A tyrosine sits among aspartates on a helix of the target, transcription elongation factor 1 homolog, offering a binder an aromatic ring beside a strip of negative charge.

Target: MGKRKSSKPPPKKVAPKVATAFTCPFCNHENAVVAKMDQLTGKGMVECTICGQRYTTIISHLSEPIDVYSDWIDACDKINRGDGR

Starting 90-residue minibinder: PSRAEIRAMLRELDYLLENLARYAYSMSLDEVSEYALYIMKNINLAYEKAPPPDYRKMRRIHRLRKRAQKATSRDELVEIIREARRVVNQ

The structures and binding effects described here, however plausible, were computed and not measured.

That tyrosine, the target's Y69, initially lay against binder residues E48, Y55 and M58. The binder's third helix lined the acidic strip with R59, H62, R63, R65 and K66.

## Design 1: L45K

For binding to the target, L45K was predicted to be detrimental. On the binder's second helix, L45 had rested against target I66, and the lysine variant could not be placed reliably. A charge probably suited this hydrophobic spot poorly.

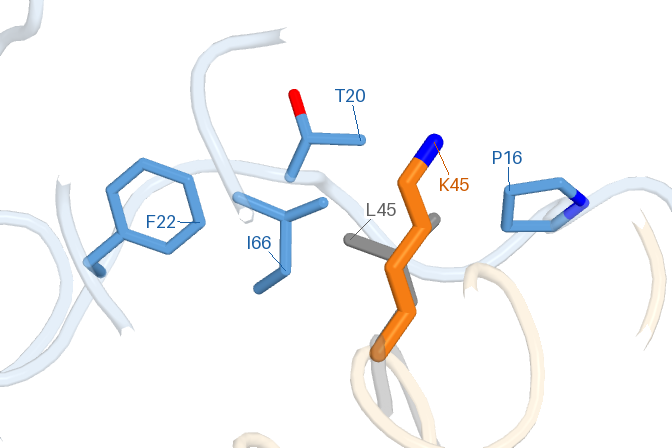
L45K near target F22 and I66, with the old side chain gray, the new one orange and target residues blue. In every panel, a dashed line is a polar contact in that particular model; the description keeps to bonds found in a majority of the models.

## Design 2: K41H

The predicted affinity of the K41H variant came out far behind the running best. K41, on the second helix, had formed a salt bridge with target E64. Histidine, shorter and mostly uncharged, likely could not replace it, and no dependable binding arrangement emerged.

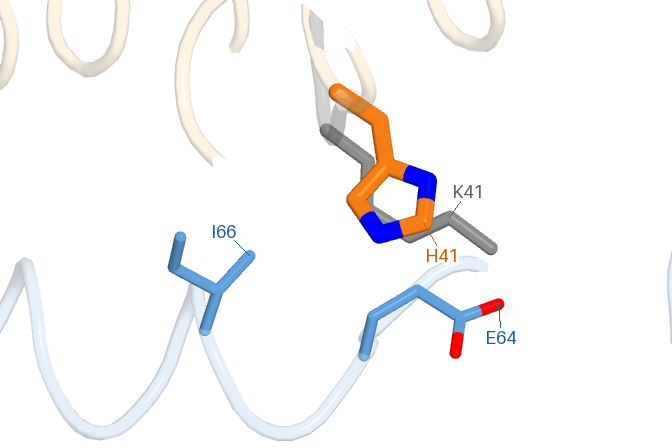
K41H beside target E64 and I66.

## Design 3: Q69M

With Q69M in place, the binder was expected to hold the target more tightly, and the swap was kept. Both side chains leaned on target L62 from the third helix, but nonpolar methionine was plausibly the better partner for a leucine.

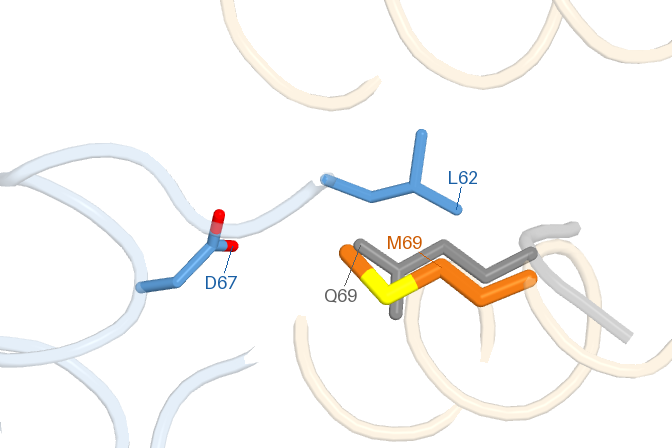
Q69M with target L62 and D67.

## Design 4: L16M

Variant L16M behaved as an improved binder in the predictions and became the running best. The contacts did not explain why: this first-helix position lost its hold on target P10, and binder Y35 left target P9.

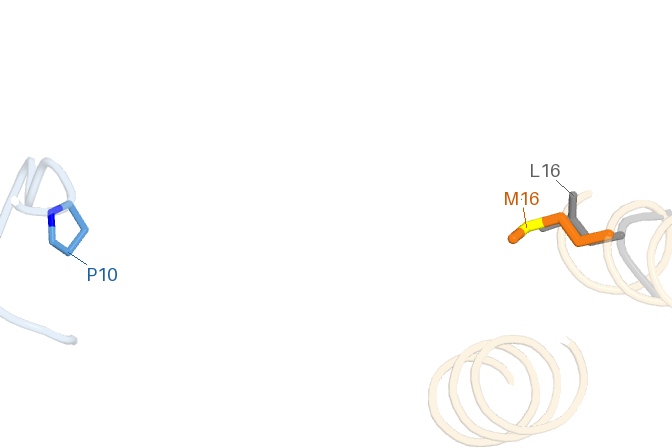
L16M near target P10.

## Design 5: E48R, R59E and R63M

Against the running best, E48R, R59E and R63M together sharply lowered predicted affinity, leaving no trustworthy model of the complex. Binder E48 had contacted target F22, T23 and Y69, while R59 and R63 had paired with target D77 and D74. Putting glutamate against the acidic strip may have hurt, but the swaps were not separated.

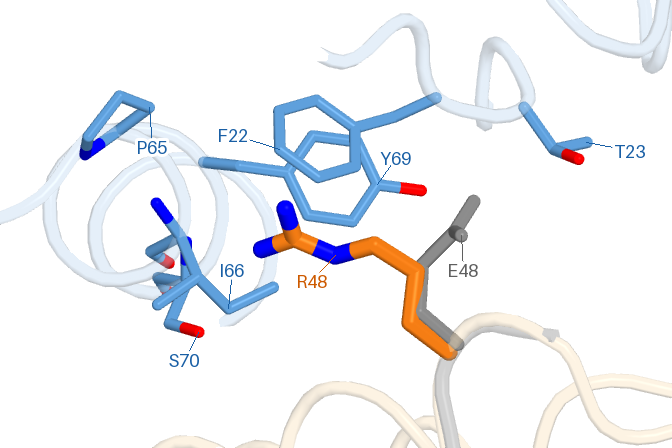
E48R laid onto the earlier design's pose, near target F22, T23 and Y69.

## Design 6: H62N

H62N was computed to be highly detrimental to binding. H62 had nestled among target D67, S70 and D71. Asparagine kept the hydrogen bond to D71 but lay snugly only against S70, and the binder shifted, pulling its M69 off target L62. The hydrogen bond alone was apparently not enough.

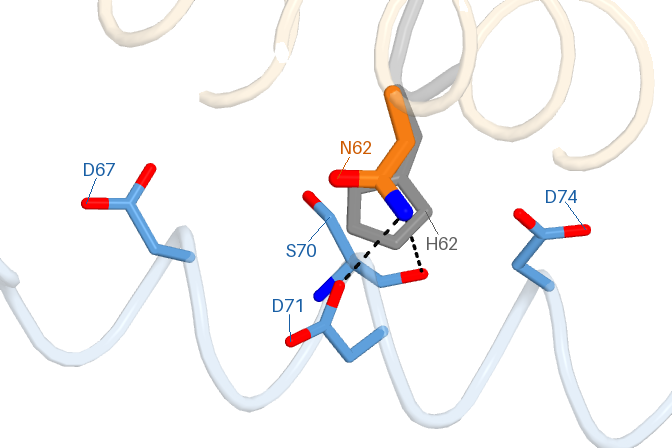
H62N among target D67, S70 and D71, with the old binder laid onto the new pose.

## Design 7: H62S

Set against the running best, H62S fell far behind in modelled affinity. The binder moved, and serine merely grazed target S70, probably too short to reach D67 and D71 as histidine had.

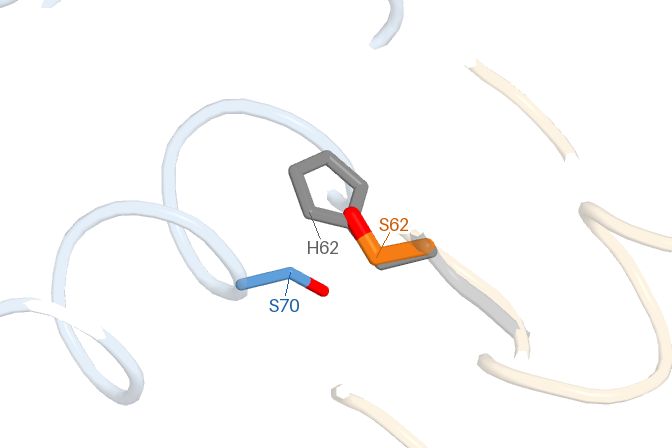
H62S beside target S70, with the old binder superimposed on the new pose.

## Design 8: Y55D

Carrying Y55D, the binder was predicted to bind much more loosely. Its third-helix tyrosine had covered target Y69 and I73, whereas aspartate, in a shifted complex, reached only I73. Losing the ring and adding charge near an acidic helix could both have contributed.

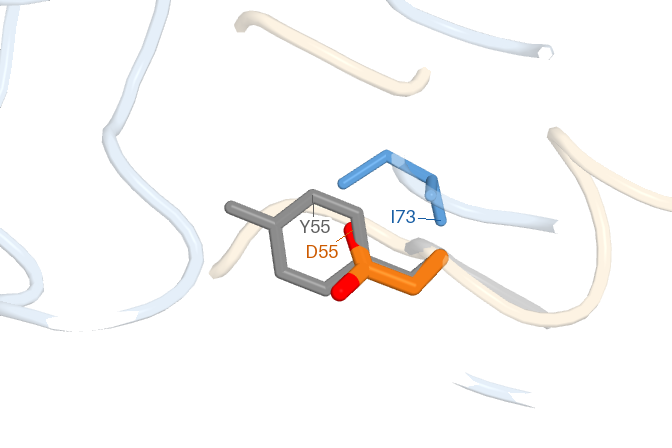
Y55D at target I73, with the old binder overlaid on the new pose.

## Design 9: K49L

Variant K49L was modelled as a compromised binder. From the second helix, K49 had hydrogen-bonded to target N31 and the backbone of A21. Leucine's side chain cannot make such bonds and found no lasting contact as the binder shifted, suggesting a need for a donor here.

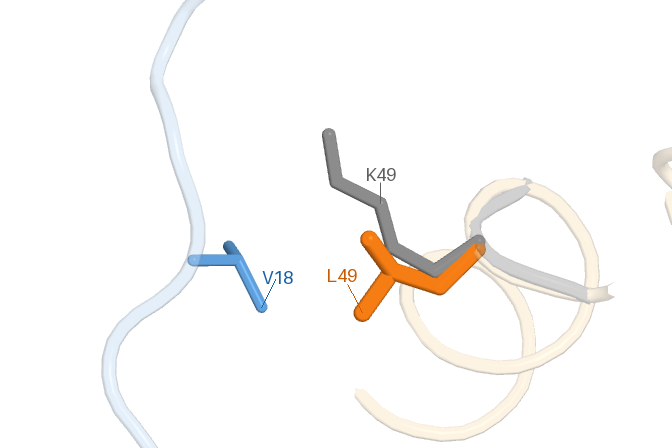
K49L near target V18, with the old binder laid onto the new pose.

## Design 10: H62Y

With the running best as the baseline, H62Y greatly lowered predicted affinity. Tyrosine still met target D67, S70 and D71, but hydrogen-bonded to D67's backbone instead of to D71. The binder moved and its K66 lost the salt bridge to D71, so the larger ring may have fitted poorly.

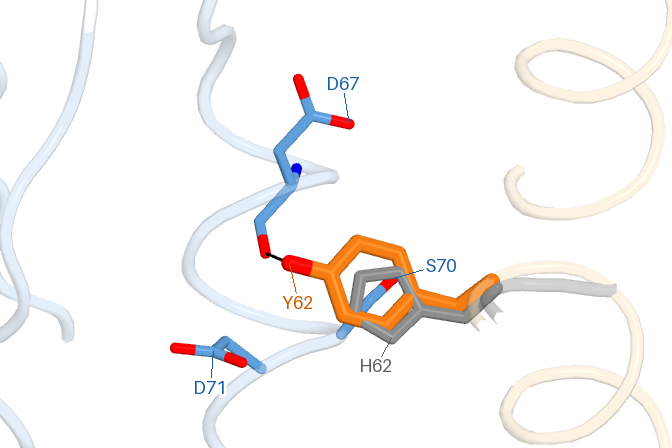
H62Y among target D67, S70 and D71, with the old binder overlaid on the new pose.

## Design 11: K41V, Y55H and R63H

Together, K41V, Y55H and R63H were predicted to harm binding. In the shifted complex, V41 touched target E64 and I66 without a salt bridge, H55 lost target Y69, and H63 replaced a salt bridge to target D74 with a hydrogen bond and packing. Weaker charge pairing was a plausible cause, though no single swap could be blamed.

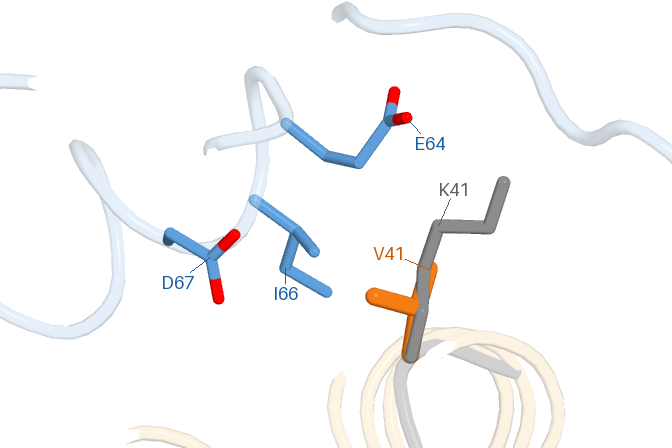
K41V near target E64 and I66, with the old binder superimposed on the new pose.

## Design 12: K41L, L45K and R65M

The variant with K41L, L45K and R65M trailed far behind in computed affinity, and its placement was uncertain. It removed the positive charges facing target E64 and D67 and put lysine beside target I66. Only L45K had been tried alone, also unfavorably.

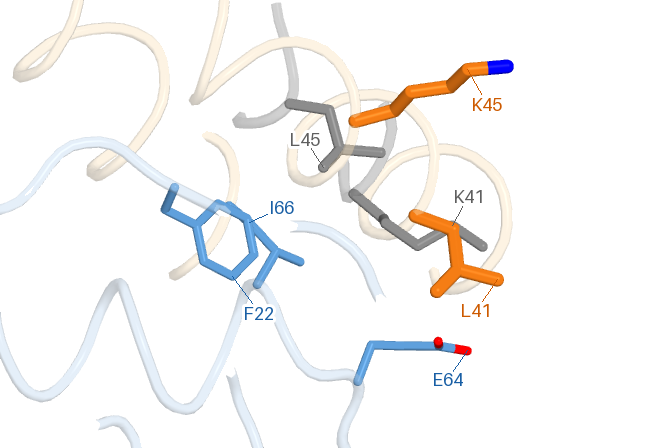
K41L and L45K laid onto the earlier design's pose, near target F22, E64 and I66.

## Design 13: N19E, S33R and N44A

With N19E, S33R and N44A in place, the binder was predicted to bind much more tightly, and all three were carried forward. Position 19, on the first helix, had no stable target contact before or after. On the second helix, R33 newly brushed target L62, while A44 kept asparagine's light touch on target I66 but not on S70.

The binder also resettled, bringing its M9, L37 and M58 against target P16, L62 and S70, respectively. That added packing may explain the gain, which could not be assigned to any one swap.

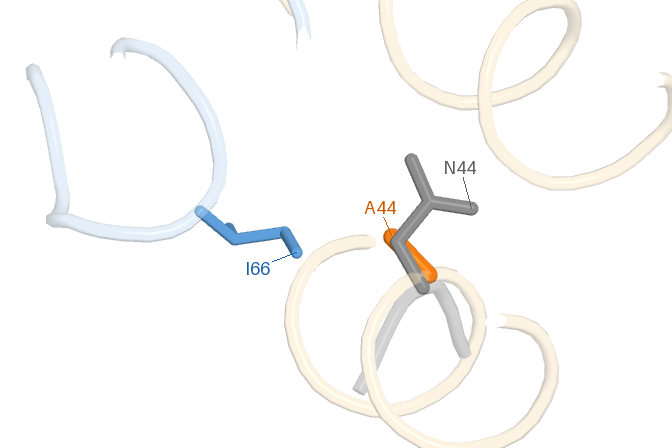
N44A beside target I66, with the old binder laid onto the new pose.

## Design 14: Y38Q

Variant Y38Q was predicted to bind about as well as the running best and was not kept. The second-helix tyrosine had no persistent contact, and glutamine only skimmed target V14 and E64. Binder M9 left target P16 at little apparent cost.

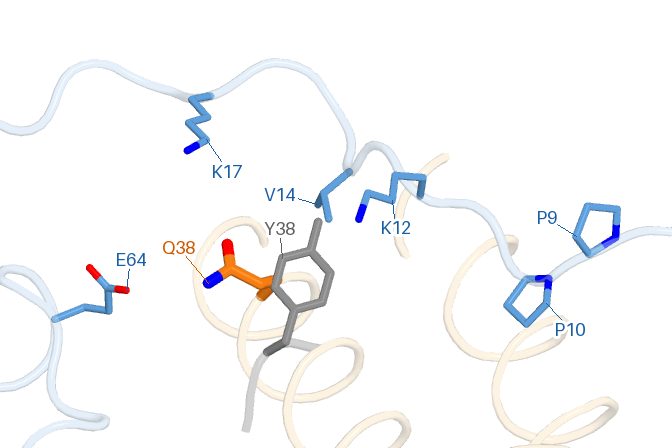
Y38Q near target V14 and E64.

## Design 15: R33F, E48L and H62N

Relative to the running best, R33F, E48L and H62N steeply reduced expected affinity. F33 settled on target L62 and L48 added target I66, but the binder shifted, and positions 48 and 62 lost their hydrogen bonds. H62N had been costly alone and likely contributed again.

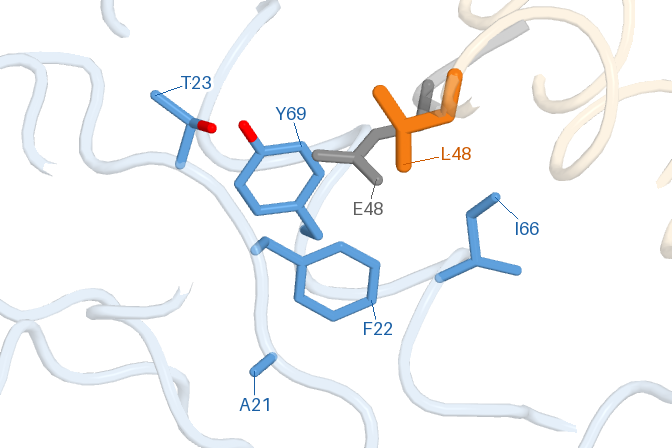
E48L with target F22, T23, I66 and Y69.

## Design 16: R65G

For binding, R65G was predicted to be severely detrimental. Glycine erased the salt bridge to target D67 and may also have loosened the third helix. Binder K41 switched its salt bridge from target E64 to D67, while H62 lost its hydrogen bond to D67.

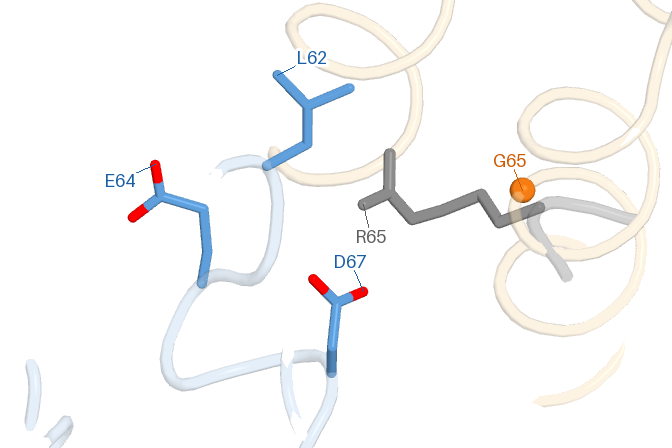
R65G near target L62, E64 and D67.

## Design 17: R65E

The modelled affinity of R65E came out far below the running best. Glutamate put a negative charge near target D67, presumably turning attraction into repulsion. Again, binder K41 lost its bridge to target E64, and H62 its hydrogen bond to D67.

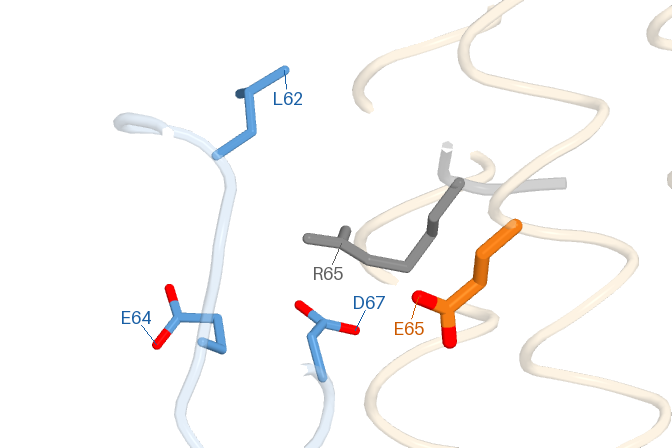
R65E with target L62, E64 and D67.

## Design 18: E48Y

With E48Y, the binder was expected to grip the target more loosely. Tyrosine preserved glutamate's contacts with target F22, Y69 and the T23 backbone. Its bulk may instead have disturbed its neighbors: as the binder moved, K49 lost its hydrogen bonds and M58 left target I73.

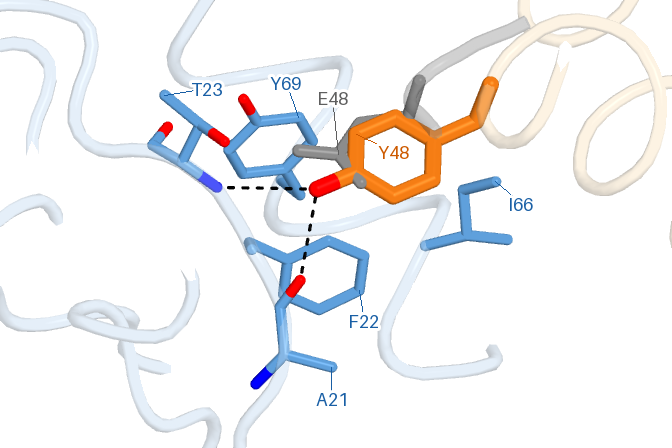
E48Y beside target A21, F22, T23 and Y69.

## Design 19: Y35V

Variant Y35V was computed to be roughly equivalent to the running best, which stayed unchanged. The second-helix tyrosine had only brushed target P10, so valine's lack of contact probably mattered little, although the binder shifted and its M9 slipped off target P16.

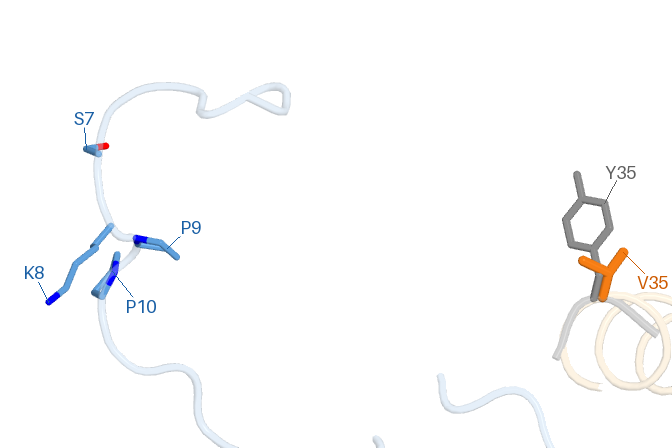
Y35V near target P9 and P10.

## What this target wants

The best overall was design 13, combining L16M, N19E, S33R, N44A and Q69M. It was predicted to bind far better than the start, with a confidently modelled interface.

Final sequence: PSRAEIRAMLRELDYMLEELARYAYSMSLDEVREYALYIMKNIALAYEKAPPPDYRKMRRIHRLRKRAMKATSRDELVEIIREARRVVNQ

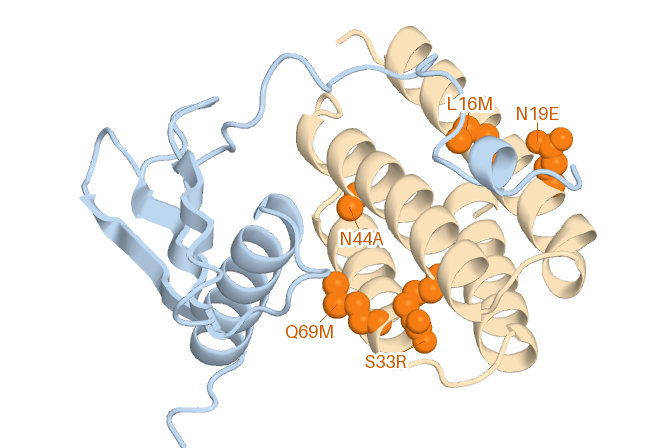
The final complex, with the target pale blue, the binder pale orange and side chains that differ from the start as orange spheres.

The predictions favored positive side chains facing the target's acids: binder K41 at E64, R65 at D67, K66 at D71, and R59 at D74 and D77. Single swaps supported this directly for K41 and R65. Amid these charges, position 62 favored histidine, which combined close packing with hydrogen bonding, over asparagine, serine or tyrosine.

Alongside that strip, the predictions favored hydrophobic cover: binder L45 on target F22 and I66, Y55 and M58 on target Y69, and L37 and M69 on target L62. Binder E48 and K49 supplied hydrogen bonds to the target's loops, while positions 35 and 38 tolerated the swaps tried. The changes to avoid, by these predictions, were removing or reversing the positive charges, putting charge into hydrophobic contacts, and trading a well-fitted polar side chain for a bulkier ring.